An exposed β-strand poses a mixed chemical problem: its backbone needs hydrogen-bond partners, while the side chains around it range from oily to charged. The target here, an aspartate kinase from Chloroflexota, offered such a strand, flanked by loops, to an 84-residue minibinder. All structures and outcomes below were predicted by a model, and none was measured.

Target sequence: MAGKIKAGGIIRNERLAKIGIMAAPDRPGLAFEVLQALAAVPINTQFIVQCADLHQNSHIVLCVSEDEAPAALAALEPIRATVKPEDIVHQEGAAVISVFGPDFRERPSIAASVFGAMARAQINIMAISTSISTVSCLIDGQRVDDAVVALREYFDLP

Starting binder: MKFEIKGKEVEFLYYRNEEGKYTLLAKIRDDGREAEFGYNFESRSKEEIEAAAKWVVENIVFYFGLDEEDEELLLEKALEVLNS

Computed backbone of the complex, before any changes:
Amino acid sequence: MAGKIKAGGIIRNERLAKIGIMAAPDRPGLAFEVLQALAAVPINTQFIVQCADLHQNSHIVLCVSEDEAPAALAALEPIRATVKPEDIVHQEGAAVISVFGPDFRERPSIAASVFGAMARAQINIMAISTSISTVSCLIDGQRVDDAVVALREYFDLP
Amino acid sequence: MKFEIKGKEVEFLYYRNEEGKYTLLAKIRDDGREAEFGYNFESRSKEEIEAAAKWVVENIVFYFGLDEEDEELLLEKALEVLNS
């Protein structure tokens, strides 16, 4: 057996709602306004990424617990007037799968191995977040078990 | 074995896996998240038992930012289940 990458753990955060604040005119403070609105409820975001595009717009994708989604959407409705996105969309049944390893910063191919595992299992990654020791993928919650199986082909996990 | 540390529900499991190796597994539930930390080892030698406990516990401590008292409790519980 080829050597698998030693990992410290795997984290599942399931039953999430993905909320997209799509194509807002890009400017400083967009994420602040969004997160401030959710914090006022209060709702903690479980995942958030932001990306600017070639048309001077920005897209924010975040996750909250499915149970909190109605309150989150209500809290975000007023920001349409200031953030001015083309749309606010949501999708239930999402999950974030993360692989943790304390020495991942020293091994630049770790993220590629995570993404390779997902690709081999034909699991679409809706968003990616990385930190010094963690690679996180936002995926369809119905694919979580398949994702874990695929990750075990690349990572030494129990 | 189940216990709680800093509001986190911790369960240590010890078993032989399908490949015939020994597994120490920690399942931790924290604020709706489920984390698994584990280690597969070949024998019940003292060295391998200690390595398994150390690896699993150090990863838990690092991931959650726990303190030295928490680490000592986790090691005690991990070794307890490994010697059961």

At the start, the binder's fourth strand lay alongside the target strand, with binder E34 and E36 making backbone hydrogen bonds to target R12 and I10. Binder F37 met target F100, as did N59, F62 and Y63 from the binder's first helix. Each trial mutated the working design, meaning the best binder so far, and was compared with it.

When E34L was made in trial 1, predicted binding went up. On the fourth strand, leucine kept the backbone hydrogen bond that glutamate had made to target R12, so the contacts did not explain the gain. Leucine's greater preference for strands may have helped. E34L entered the working design.

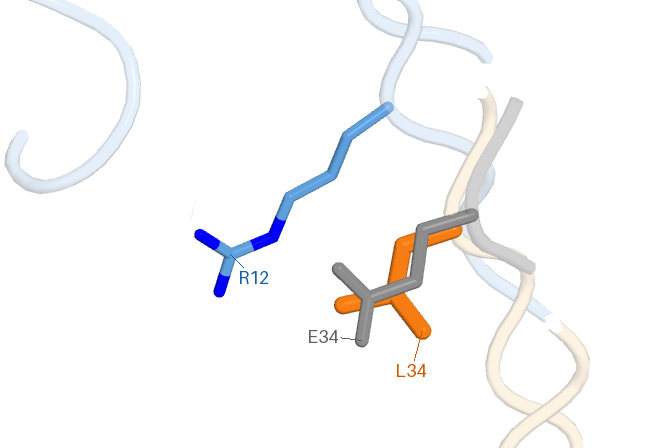
E34L beside target R12, with the old side chain in gray, the new one in orange and the target in blue. These views use one predicted model apiece and draw its polar contacts as dashes; a bond that most other predictions lack is treated as absent in the text.

Trial 2 put K8R/L34H/N59S on the binder: computed binding was far down against the working design. Position 8, on the second strand, had no lasting target contact either way, and H34 kept the backbone bond to target R12. Binder N59 had rested against target G8, F100 and P102, whereas the shorter serine reached only F100. New contacts from binder G38 to target G8 and binder F62 to target S133 evidently did not compensate. The trial isolated no single cause, and the set was dropped.

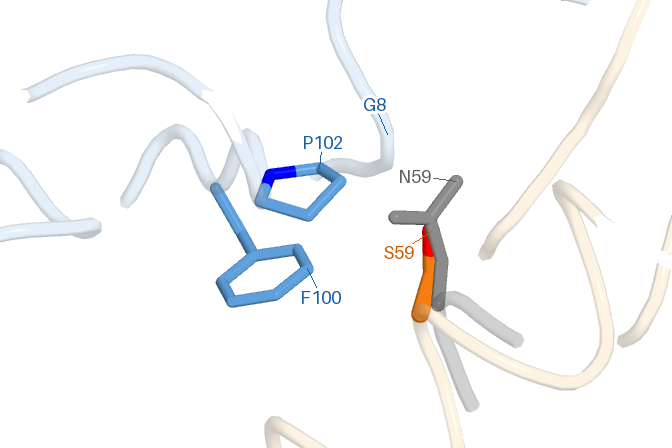
N59S with target G8, F100 and P102.

It was through F62V that trial 3 modified the binder, and its predicted affinity held about steady. Valine on the helix still met target F100, suggesting that a smaller hydrophobic group could stand in for the ring. F62 stayed.

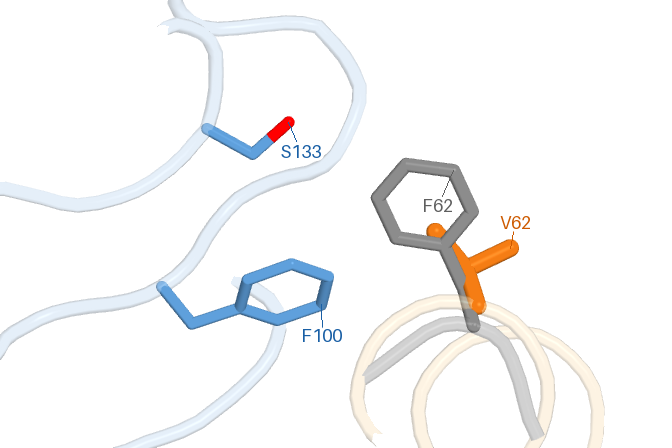
F62V with target F100 and S133.

With A35L/E36L/Y63V in trial 4, modelled binding went down sharply. On the fourth strand, L35 touched target I11 as alanine had, while L36 kept the backbone bond to target I10 but gave up a salt bridge to target R152. On the helix, tyrosine had spanned target I11 and F100; valine reached only F100, and binder F62 lost its own contact there. Binder N40 gained a hydrogen bond to the backbone of target L157. Thinner hydrophobic cover was a plausible cause, though not an isolated one, and nothing was kept.

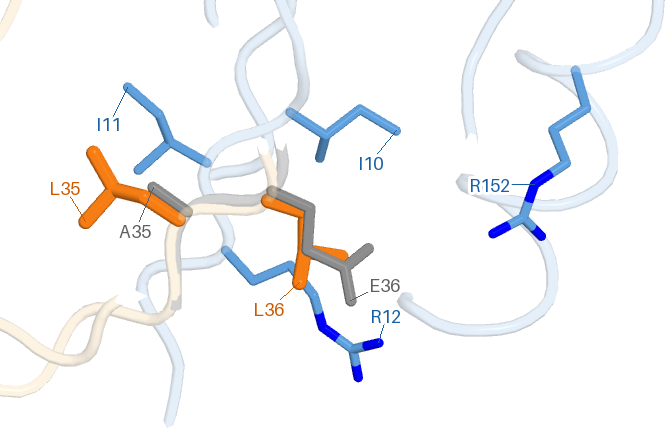
E36L and A35L with target I10, I11, R12 and R152.

Trial 5 placed F37K on the binder: predicted binding was far below the working design. The phenylalanine on the fourth strand had lain against target F100, and the lysine variant could not be placed reliably on the target. Losing the ring probably removed important packing, and a charge would be costly in such nonpolar surroundings. F37 was retained.

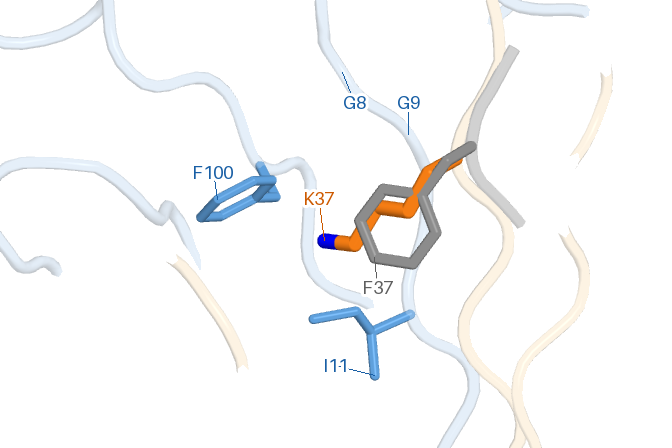
F37K with target G8, G9, I11 and F100.

Through R33K/A35F/Y39K, trial 6 altered the fourth strand, and computed affinity rose. Arginine at position 33 had touched target N13, and lysine reached target I11 as well. F35 offered that same isoleucine a broader nonpolar face than alanine had. Binder Y39 had leaned on target K6, whereas K39 only grazed target D156. Elsewhere, binder L34 settled against target R12, G38 formed a backbone hydrogen bond with target G8, and N40 bonded to the backbone of target L157. Longer strand pairing and fuller packing may have produced the gain, but no mutation could take the credit alone. All three were carried forward.

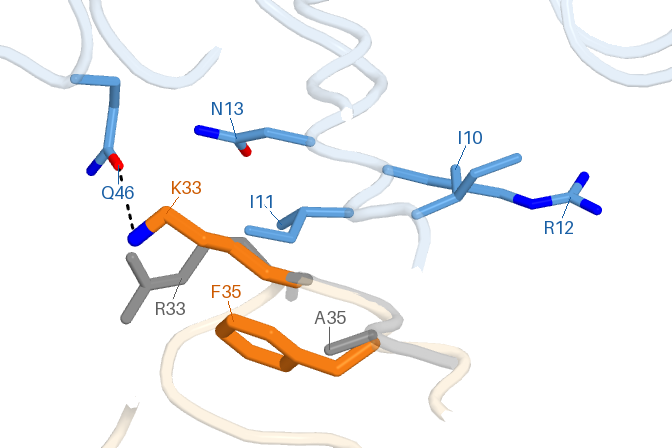
R33K and A35F with target I10, I11, R12, N13 and Q46.

When N59S was made alone in trial 7, predicted binding went down steeply. Asparagine on the helix had fitted against target F100 and P102, while serine merely brushed these and target G8. Binder K33 also lost target I11, and binder K39 came near the like charge of target K6. Serine seemed too short to fill the space, which could also account for much of the loss in trial 2. N59 stayed.

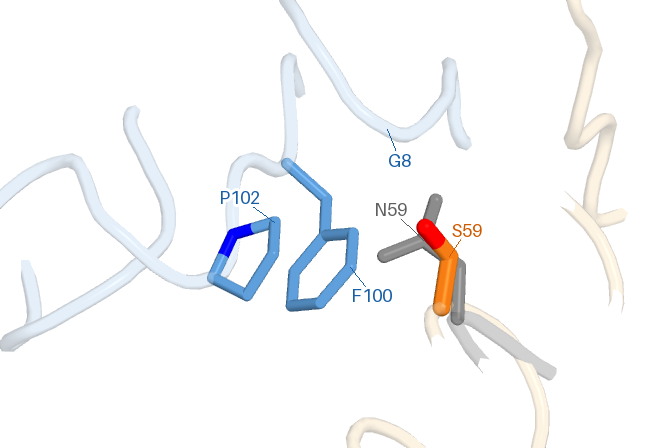
N59S beside target G8, F100 and P102.

Trial 8 put E58D on the binder: modelled binding was essentially flat against the working design. Neither acid at this helix position made a persistent target contact, so shortening the side chain while keeping its charge probably changed little. It was not adopted.

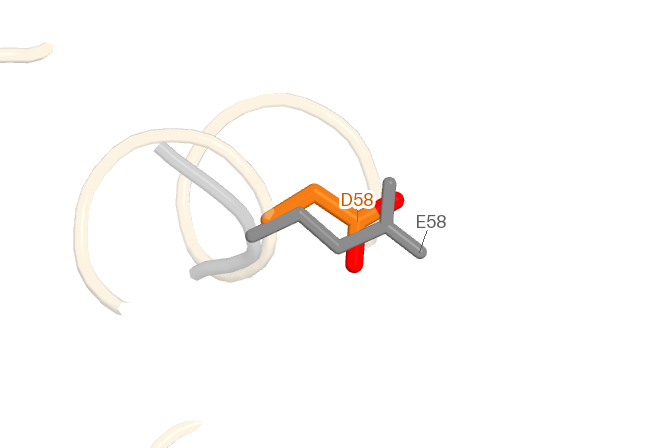
E58D, with no target residue near enough to be drawn.

It was through Y15E/T23N/Y63Q that trial 9 changed the binder, and its expected affinity fell. On the second strand, E15 lost tyrosine's faint contact with target P158; on the third, N23 met that proline as threonine had. Binder L25 let go of the proline, and binder N40 met it while losing its bond to target L157. On the helix, Q63 only skimmed target I11 and F100, which tyrosine had covered, and N59 traded target F100 for G8. Looser packing at either patch could have been responsible. The set was discarded.

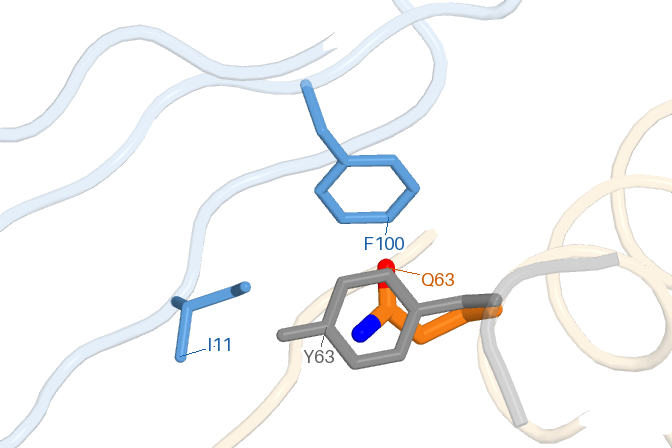
Y63Q with target I11 and F100.

With E19L/K33V/F37K in trial 10, computed binding went far down. Previously, E19 in a binder loop had formed a salt bridge with target K4, K33 had touched target I11 and N13, and F37 had met target F100. The variant had no dependable bound arrangement. F37K had done similar damage alone and was the likeliest cause, leaving the other mutations unresolved. None was kept.

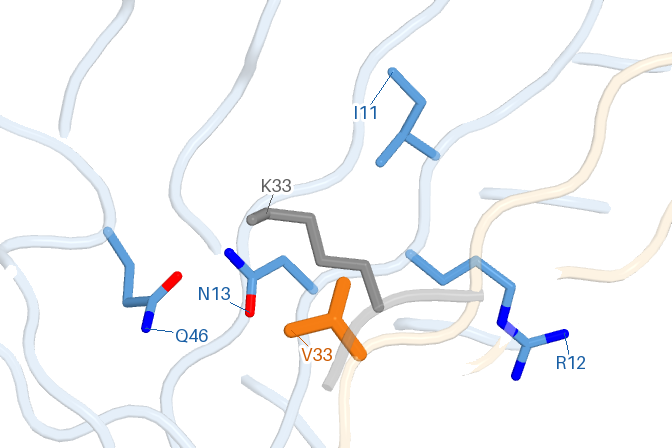
K33V with target I11, R12, N13 and Q46.

Trial 11 placed E36Q on the binder: predicted binding was about level with the working design. Glutamine preserved the strand's backbone bond to target I10 but lost the salt bridge that glutamate now made with target R12. That charge pair apparently contributed little. E36 remained.

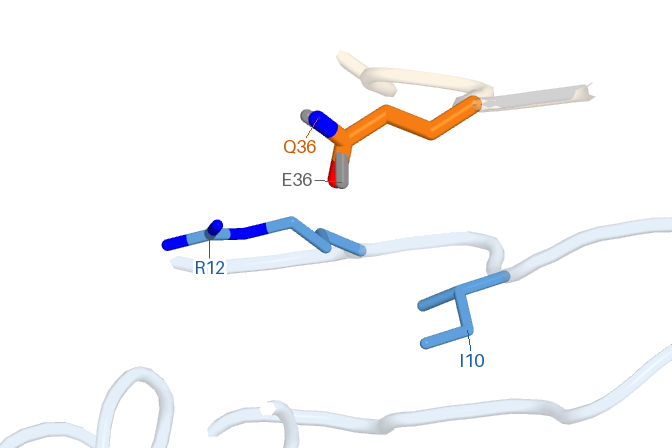
E36Q with target I10 and R12.

Through E36D, trial 12 modified the same position, and modelled affinity held roughly steady. Aspartate kept both the backbone bond to target I10 and the salt bridge to target R12. Together with the glutamine result, this suggested that the position worked mainly through its backbone. The working design was unchanged.

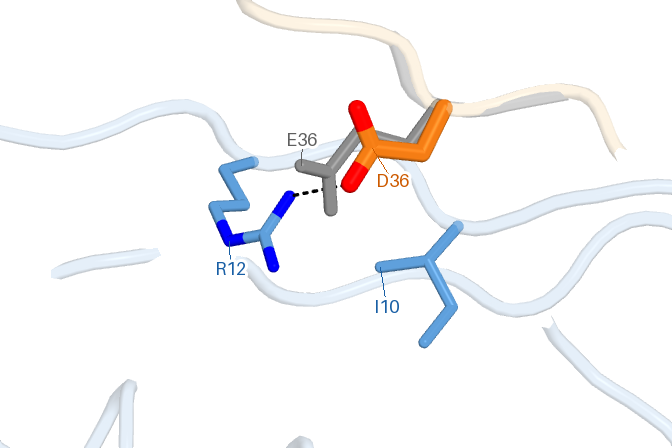
E36D with target I10 and R12.

When F37L was made in trial 13, predicted binding dropped heavily. The ring that had met target F100 was gone, and no trustworthy complex emerged. Since leucine is hydrophobic and uncharged, charge alone no longer explained the lysine result. The site appeared to need the size or flat aromatic face of phenylalanine, which stayed.

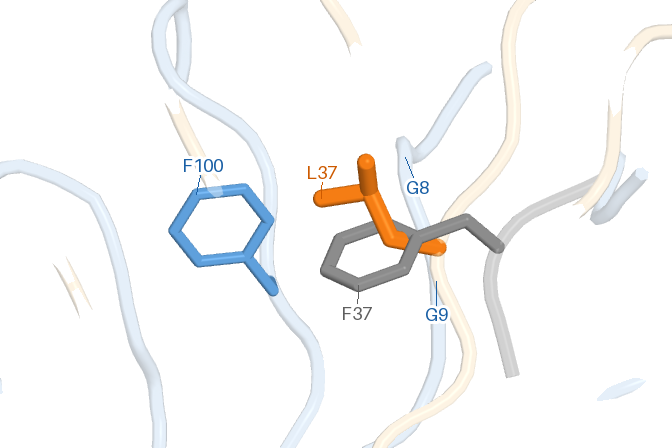
F37L with target G8, G9 and F100.

Trial 14 put K33R/L34F/Y63N on the binder: computed binding was far down against the working design. K33 had contacted target I11 and N13, L34 target R12, and Y63 target I11 and F100, but the variant's placement was too uncertain to read new contacts. Arginine at position 33 had been compatible with earlier complexes, so suspicion fell on the bulkier residue at 34 or the lost tyrosine. The set was dropped.

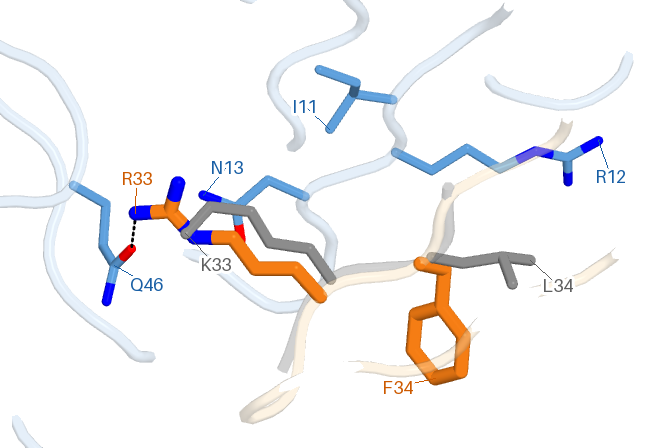
K33R and L34F with target I11, R12, N13 and Q46.

It was through L25S/E36Q/G38R that trial 15 altered the binder, and its predicted affinity fell steeply. L25 had rested on target P158, while E36 and G38 had paired with the backbone of target I10 and G8. The variant found no convincing position. E36Q alone had been tolerated, which pointed to lost packing at 25 or to arginine crowding the strand where glycine had fitted. Nothing was carried forward.

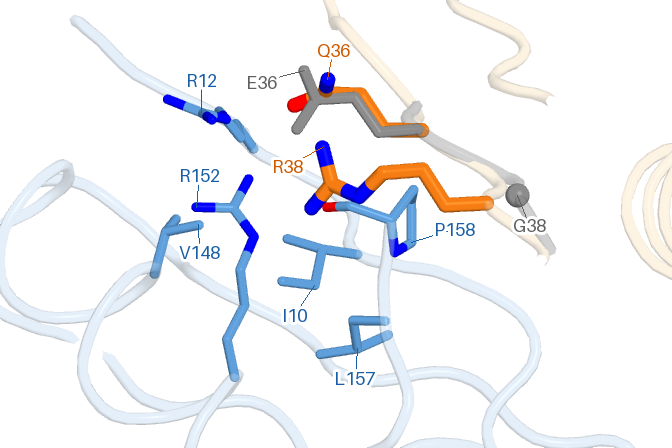
E36Q and G38R, laid onto the earlier design's pose, with target I10, R12, V148, R152, L157 and P158.

With K33Y/L34W/F35M in trial 16, modelled binding went down sharply. Y33 kept lysine's contacts and added hydrogen bonds to target N13 and Q46, M35 still met target I11, and binder N59 gained target G8. However, W34 kept only the backbone bond to target R12, binder G38 lost its bond to target G8, and binder W55 left target P102. The new hydrogen bonds apparently could not offset shorter strand pairing and lost packing, though no single mutation could be blamed. The set was rejected.

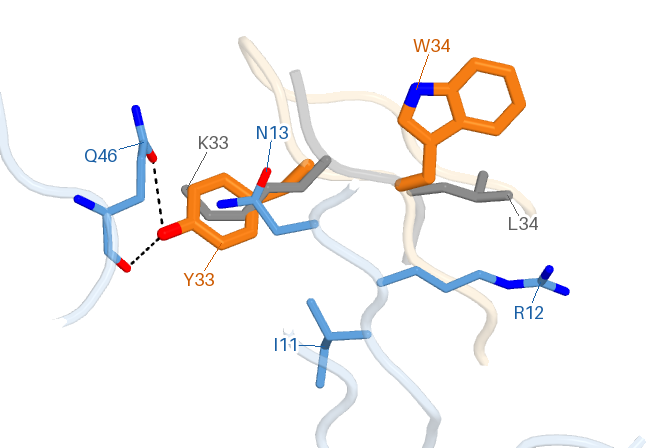
K33Y and L34W with target I11, R12, N13 and Q46.

The best design overall came from trial 6 and carried R33K/E34L/A35F/Y39K. It was predicted to bind far better than the starting binder, with a confidently modelled interface.

Final binder: MKFEIKGKEVEFLYYRNEEGKYTLLAKIRDDGKLFEFGKNFESRSKEEIEAAAKWVVENIVFYFGLDEEDEELLLEKALEVLNS

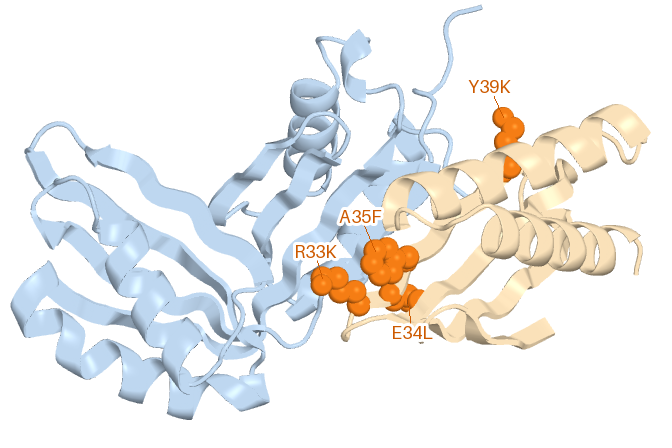
The final complex, with the target in pale blue, the binder in pale orange and side chains that differ from the start as orange spheres.

For this target, the predictions favored a binder strand paired through positions 34, 36 and 38 with target R12, I10 and G8, extended by hydrogen bonds from binder N40 to target D156 and L157. Leucine was preferred over glutamate at 34, and position 36 accepted glutamate, aspartate or glutamine. K33, F35 and K39 were favored as a group.

Around target F100, the clearest preferences were for phenylalanine at binder position 37 and asparagine at 59, while 62 tolerated valine. Binder Y63 across target I11 and F100, L25 on target P158, and glycine at 38 also looked worth preserving, although they were changed only in combinations. The predictions argued against lysine or leucine at 37, serine at 59 and, less certainly, aromatic residues at 34 or smaller side chains at 63.